The target is the transcriptional regulator MraZ, from the Terrabacteria group: MFLGEFQHTVDDKNRLILPAKFRESFADGLIITKGFENCLFVFSKAEWPGIEEKITSLQLLKKDARKLSRFFFGGASEEVPDKNGRIVVPAHLRDFADLKKDVVVVGVSNRLEIWSKSNWKKYVVEAEKSYEDTAEELADIGL

The starting design is a 64-residue minibinder: SEEEERRRRLLRRLIRKLYSYLFGPDRPMTEEEAREMLEAMMELFGGDEETAYDRFLEFLMRRN

Here is the predicted structure of the unmutated complex.
Amino acid sequence: MFLGEFQHTVDDKNRLILPAKFRESFADGLIITKGFENCLFVFSKAEWPGIEEKITSLQLLKKDARKLSRFFFGGASEEVPDKNGRIVVPAHLRDFADLKKDVVVVGVSNRLEIWSKSNWKKYVVEAEKSYEDTAEELADIGL
Amino acid sequence: SEEEERRRRLLRRLIRKLYSYLFGPDRPMTEEEAREMLEAMMELFGGDEETAYDRFLEFLMRRN
Repeated sequence: MFLGEFQHTVDDKNRLILPAKFRESFADGLIITKGFENCLFVFSKAEWPGIEEKITSLQLLKKDARKLSRFFFGGASEEVPDKNGRIVVPAHLRDFADLKKDVVVVGVSNRLEIWSKSNWKKYVVEAEKSYEDTAEELADIGL
Repeated sequence: SEEEERRRRLLRRLIRKLYSYLFGPDRPMTEEEAREMLEAMMELFGGDEETAYDRFLEFLMRRN
């Protein structure tokens, strides 16, 4: 289980150091893919096969999942951290997430999320407003 | 406006729910949960179930 919020930077070689707490879990390699709200998702090699299966077998609407598969698989990149726990973030993923020097790495249950600092601040402000409105009006919201 | 904020909250909940099923704890989605998601898609994107689903997926892909 991955928990916590960590302030990090992307260096001039487009590398990001993983939080020390998580390095062992990702040492054998990881998958970076596009997330929602212009963040990146990071999965360990141990977790990725289960995610891959769920994407390919989604039966939400009994419709072809090719569009969804292209979104997650087509942008996915396998990376192996170096001895210092750094990974190179590919250009197309940096562009998708609008990554700059300052980033936030968030542990969320079975994955990490990588956010630009500005997008994270915007997300947190909007999430706090939505939570307050939902909690007051509709106490039965299941996330 | 208030309606725009309501729609943003509904969209955010829809996306979080989809991701929860794809990337969260392994559990099957019930038919009722799927129907609720389709109704939200229809409210947000219009049309019948298939049209709303296609528009929702195109929305997700265009944010790329």

The site centers on a hydrophobic patch formed by target Phe36, Phe41, Phe43, Ile51, Ile55 and Phe72, which binder helix 1 covers with Leu18, Tyr19, Leu22 and Phe23. Binder helix 3 lies along target Leu61, Lys63, Lys67 and Leu68, while the start of helix 1 faces the target's acidic Asp133 and Glu137. All structures and binding changes here are computed predictions, not lab measurements.

## Mutant 1: Arg9Glu, Glu58Phe

Arg9Glu with Glu58Phe leaves predicted binding about equal to the start. Binder position 9 trades salt bridges to target Asp133 and Glu137 for a hydrogen bond to Ser130, and binder position 58 loses its bridge to target Lys67. These bridges look dispensable here, but the start remains the working design.

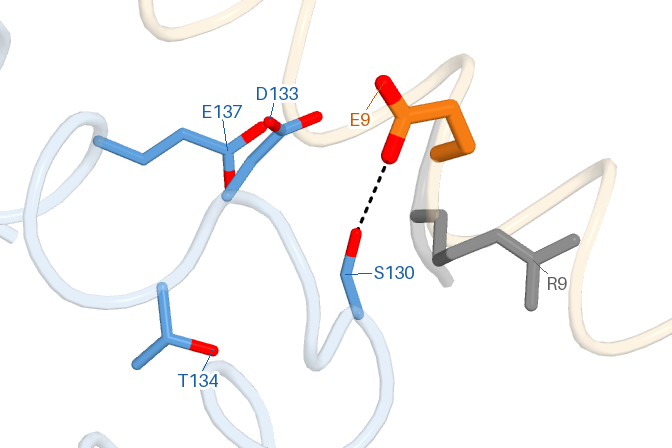
Arg9Glu near target Ser130, Asp133 and Glu137, with the old side chain gray, the new one orange and target residues blue. Each close-up shows one of several predicted models, with close polar atoms joined by dashes; a bond that most other predictions lack is treated as absent in the text.

## Mutant 2: Tyr21Leu

Given Tyr21Leu, the model expects weaker binding, so the mutant is dropped. Binder Tyr21, in helix 1, only grazes target Lys54, and the mutant cannot be placed reliably, so contacts don't explain the loss.

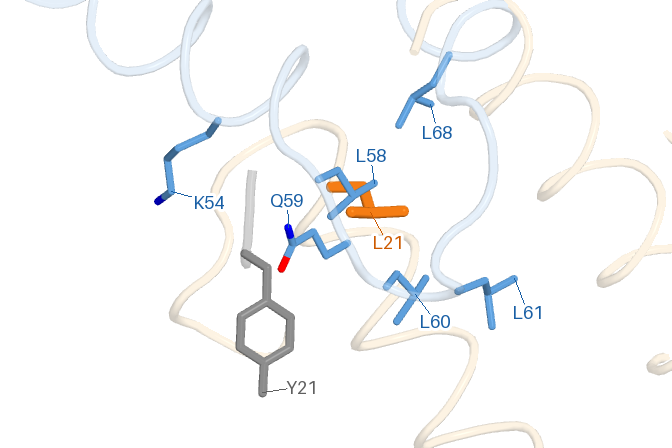
Tyr21Leu laid onto the earlier design's pose, near target Lys54 and Leu58.

## Mutant 3: Phe23Gln, Arg63Glu

Here the model has Phe23Gln with Arg63Glu, and binding appears impaired. Binder Phe23 nestles among target Phe41, Phe43, Ile51 and Phe72, whereas binder Arg63 has no consistent partner. Putting a polar amide in that greasy pocket is the likelier cause, though the mutations are coupled and the new pose is uncertain.

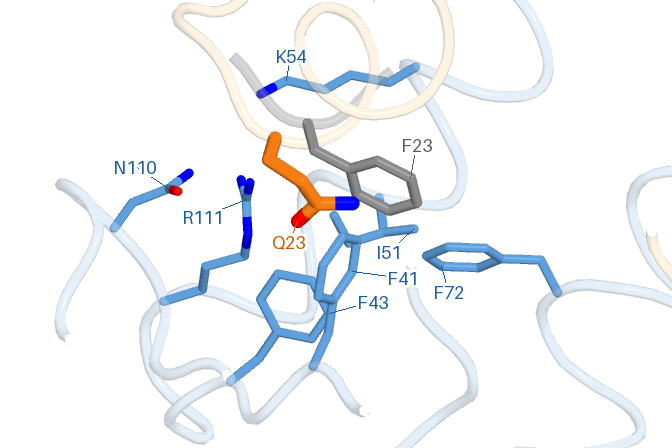
Phe23Gln among target Phe41, Phe43, Ile51 and Phe72.

## Mutant 4: Tyr19Phe, Leu22Val

When Tyr19Phe and Leu22Val are modeled, the complex is about as stable as before, and neither is kept. Both helix 1 positions retain their packing partners, and binder Phe19 adds target Phe71, while binder Asp26 loses its salt bridge to target Lys54. The patch seems to tolerate these conservative hydrophobic swaps.

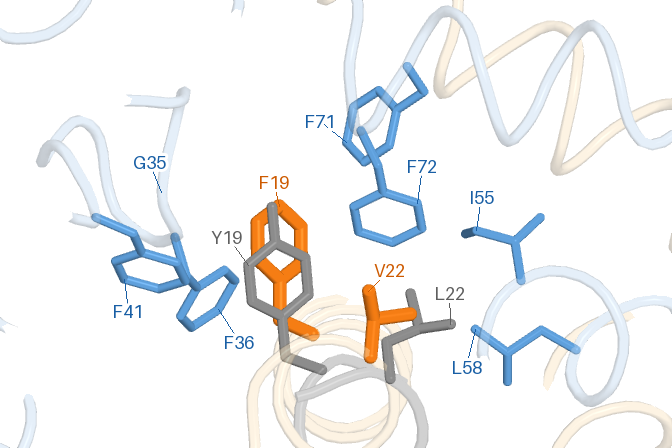
Tyr19Phe and Leu22Val with target Phe36, Phe41, Ile55, Phe71 and Phe72.

## Mutant 5: Leu57Phe

With Leu57Phe, predicted binding improves greatly, giving a new working design. In helix 3, the leucine touches target Lys67 and Leu68; the phenylalanine keeps Leu68, and binder Met61 now reaches target Phe36. The larger ring may fill this hydrophobic space better, though the contact changes are modest for such a gain.

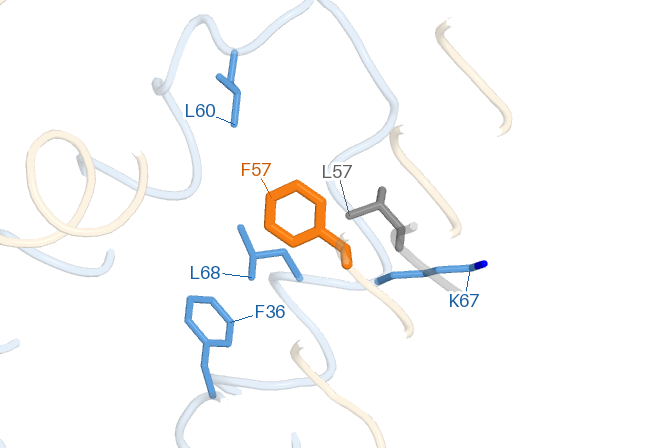
Leu57Phe with target Phe36, Leu60, Lys67 and Leu68.

## Mutant 6: Tyr53Leu

Tyr53Leu is predicted to make the binder far less potent. Binder Tyr53, in helix 3, rests against target Leu61 and Lys63, but leucine reaches only Leu61, suggesting it is too short for this surface. A new salt bridge from binder Asp54 to target Lys67 doesn't compensate.

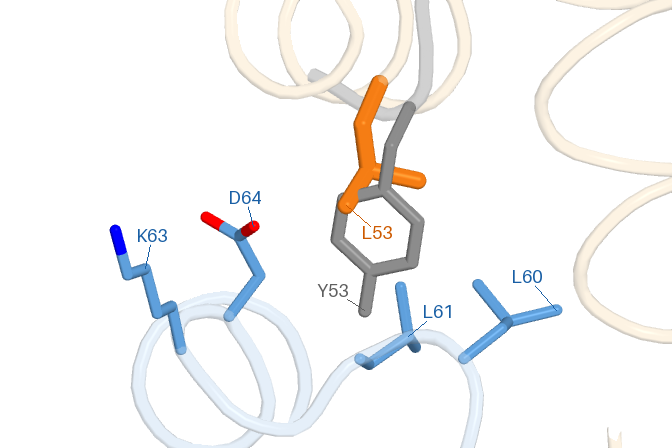
Tyr53Leu beside target Leu61 and Lys63.

## Mutant 7: Glu2Lys, Ile15Lys, Glu50Tyr

Given Glu2Lys, Ile15Lys and Glu50Tyr, the model expects improved binding, and all three join the working design. Binder Lys15 forms a salt bridge with target Glu37, which isoleucine only brushes. Binder loop residue Tyr50 lies against target Leu61 and Lys63, where glutamate makes little contact. Binder position 2 has no stable partner either way, so the other two are likelier contributors, though neither is tested alone.

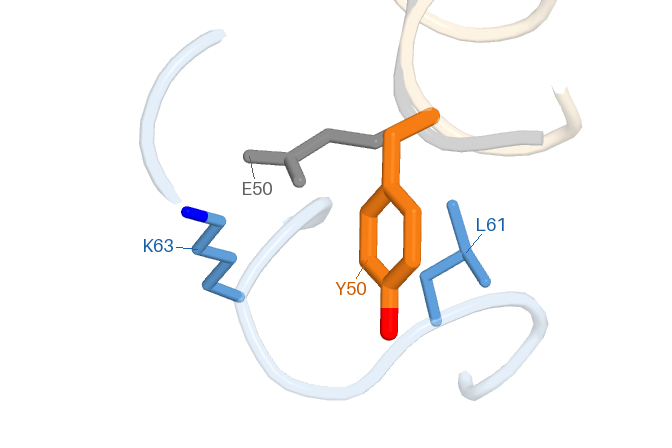
Glu50Tyr beside target Leu61 and Lys63.

## Mutant 8: Asp26Trp

The modeled change is Asp26Trp, and it appears to impair binding. This binder loop residue exchanges its salt bridge to target Lys54 for packing against Lys54 and Ser57. Charge pairing probably suits that polar spot better than bulk does.

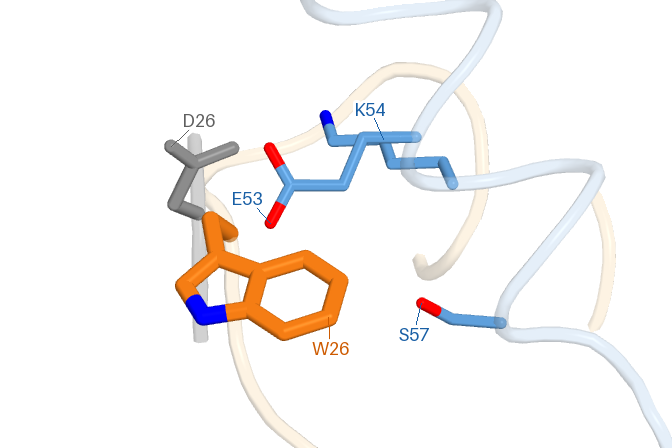
Asp26Trp near target Glu53, Lys54 and Ser57.

## Mutant 9: Arg9Tyr, Lys15Arg, Leu60Ser

When Arg9Tyr, Lys15Arg and Leu60Ser are modeled, the complex is strongly destabilized, with no dependable pose. In the working design, binder Arg9 and Lys15 pair with target Glu137 and Glu37, and binder Leu60 sits on target Phe36. Losing that hydrophobic contact to a small polar serine is plausibly costly, but the effects can't be separated.

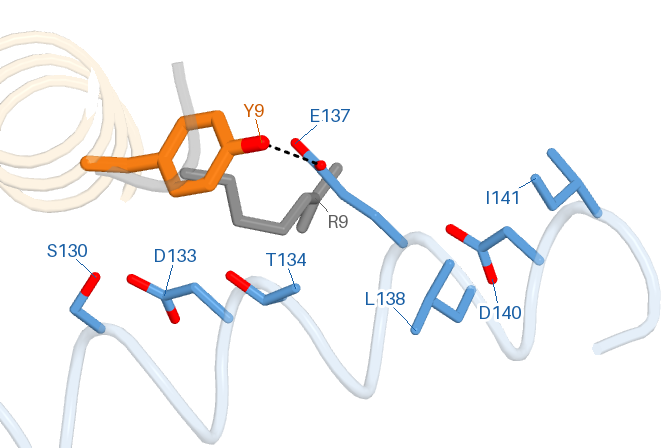
Arg9Tyr near target Asp133, Thr134 and Glu137.

## Mutant 10: Arg9Trp, Phe23Thr, Tyr53Glu

With Arg9Trp, Phe23Thr and Tyr53Glu, predicted binding deteriorates. Binder Trp9 cannot keep the salt bridge to target Glu137, and binder Thr23 no longer packs against target Phe41, Phe43 and Ile51. Binder Glu53 leaves target Leu61, though it hydrogen-bonds to the target's Leu60 backbone. Any of these losses could contribute.

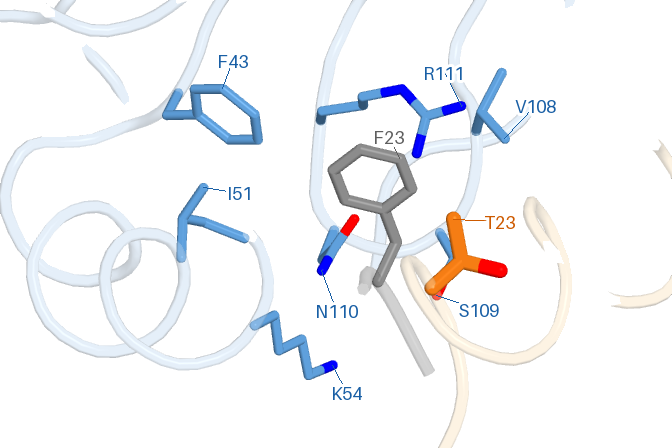
Phe23Thr near target Phe43, Ile51, Asn110 and Arg111.

## Mutant 11: Tyr53Phe

Tyr53Phe is expected to render the binder less potent. The ring shifts from target Leu60 and Leu61 to Leu61 and Lys63, and binder Met29 and Met37 also lose target Leu60. The hydroxyl may help position the ring and its neighbors, although it shows no hydrogen bond to the target.

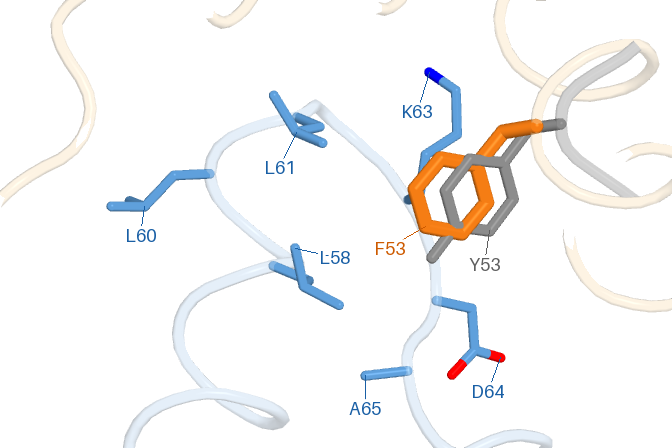
Tyr53Phe with target Leu60, Leu61, Lys63 and Asp64.

## Mutant 12: Tyr50Met, Arg63Tyr

Given Tyr50Met and Arg63Tyr, the model expects diminished binding. Binder Met50 merely skims target Lys63, giving up the tyrosine's packing there and on Leu61. Binder Arg63, near the C-terminus, by now engages target Asp95, Phe96 and Asp98, while Tyr63 finds no lasting partner. Both the flat ring and the positive charge may matter.

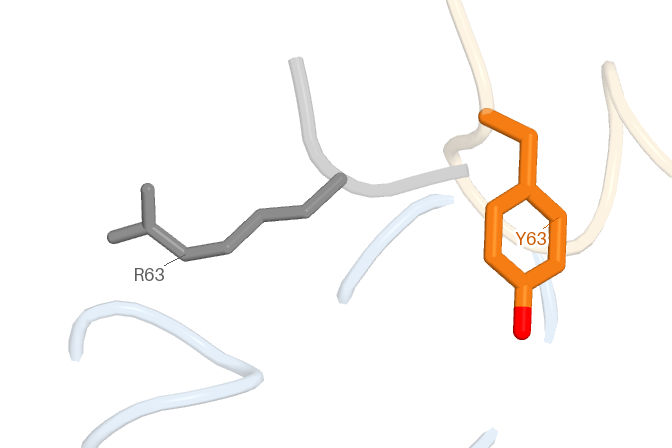
Arg63Tyr with the old binder laid onto the new pose, and no target residue near enough to draw.

## Mutant 13: Tyr21Leu, Ala34Arg

This model carries Tyr21Leu and Ala34Arg, which appear to enhance binding, and both enter the working design. Where binder Tyr21 only grazes target Lys54, Leu21 settles against target Leu58, joined by binder Leu18, Leu22 and Met29. Binder Arg34, in helix 2, makes only glancing contact, like the alanine before it. The hydrophobic cluster is a tempting explanation, but Tyr21Leu alone fares worse in mutant 2, so any benefit from it may depend on Arg34 or the mutations kept since.

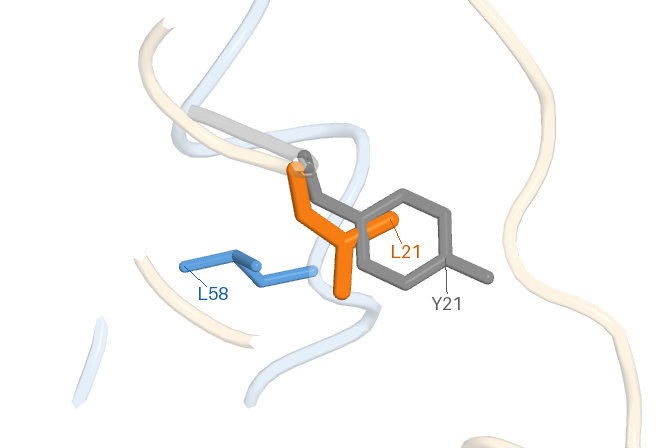
Tyr21Leu beside target Leu58.

## Mutant 14: Met29Ala

When Met29Ala is modeled, the complex is destabilized. Binder Met29 reaches from its loop to target Leu58 and Gln59, with a backbone hydrogen bond to the latter. Alanine keeps none of this, and binder Leu18 also loses target Leu58, suggesting that the long side chain supports the cluster.

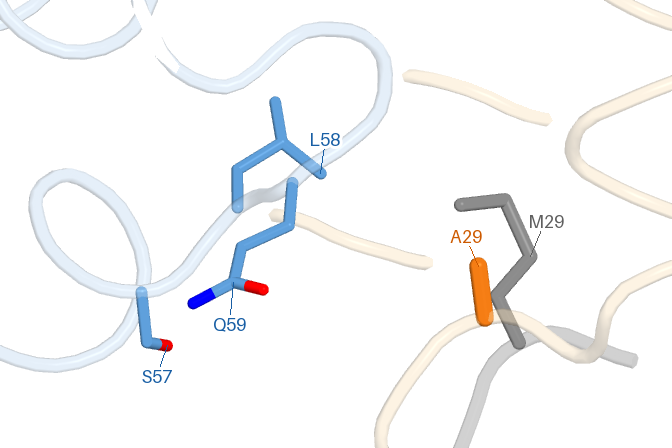
Met29Ala near target Ser57, Leu58 and Gln59.

## Mutant 15: Tyr53Leu, Arg63Pro

With Tyr53Leu and Arg63Pro, predicted binding deteriorates sharply. Binder Pro63 loses arginine's hydrogen bond to the backbone of target Asp95. Binder Leu53 keeps target Leu60 and Asp64 and adds Leu61, so its contacts reveal no problem, yet mutant 6 suggests it could account for much of the drop.

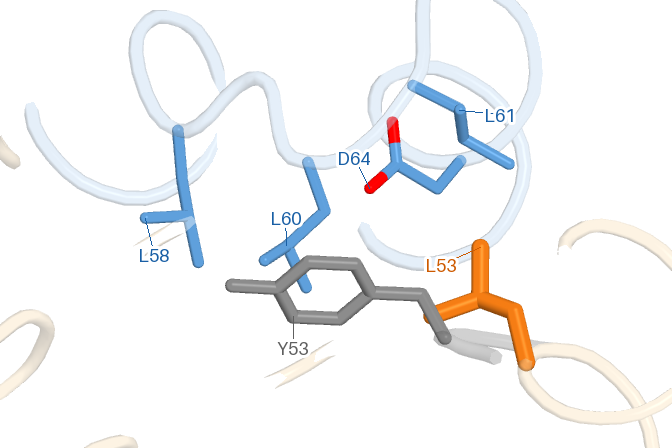
Tyr53Leu with target Leu60, Leu61 and Asp64.

## Mutant 16: Phe23Tyr, Gly24Asp

Phe23Tyr with Gly24Asp is predicted to make the binder far less potent, and no reliable pose emerges. The added hydroxyl may fit poorly among target Phe41, Phe43 and Ile51. Alternatively, replacing binder Gly24 may distort the loop whose backbone hydrogen-bonds to target Lys54.

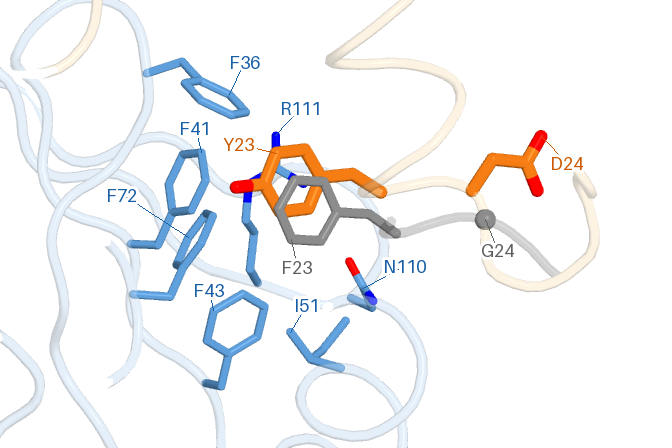
Phe23Tyr and Gly24Asp near target Phe41, Phe43, Ile51 and Asn110.

## The resulting design

The best design is mutant 13, which carries Glu2Lys, Ile15Lys, Tyr21Leu, Ala34Arg, Glu50Tyr and Leu57Phe. It is predicted to bind far better than the start, with a confidently modeled interface.

Its sequence is: SKEEERRRRLLRRLKRKLYSLLFGPDRPMTEEERREMLEAMMELFGGDEYTAYDRFFEFLMRRN

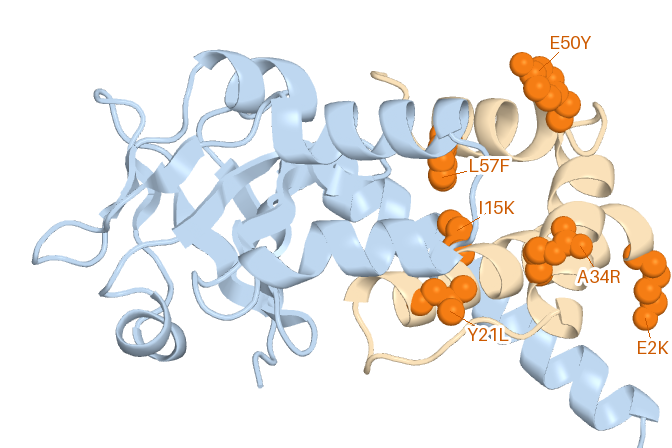
The final complex, with the target pale blue, the binder pale orange and side chains changed from the start as orange spheres.

## What this target wants

The predictions favor aromatic anchors on the binder: Phe23 in the pocket lined by target Phe41, Phe43 and Ile51, Phe57 against target Leu68, and Tyr53 beside target Leu60. Single mutations support the last two directly. They also favor hydrophobic side chains at binder positions 18, 19, 22 and 60 over target Phe36, and a long one, Met29, at target Leu58. Binder Leu21 looks useful only in context.

Around that core, the favored designs pair binder Asp26 with target Lys54, binder Lys15 with target Glu37, binder Arg63 with the target's Asp95 region, and binder Tyr50 with target Leu61 and Lys63. The predictions argue against replacing binder Tyr53, even with phenylalanine, trimming Met29 to alanine, or swapping Asp26 for a bulky ring. On weaker evidence from combined mutations, they also discourage polar side chains at binder positions 23 and 60, and replacing Gly24 or Arg63.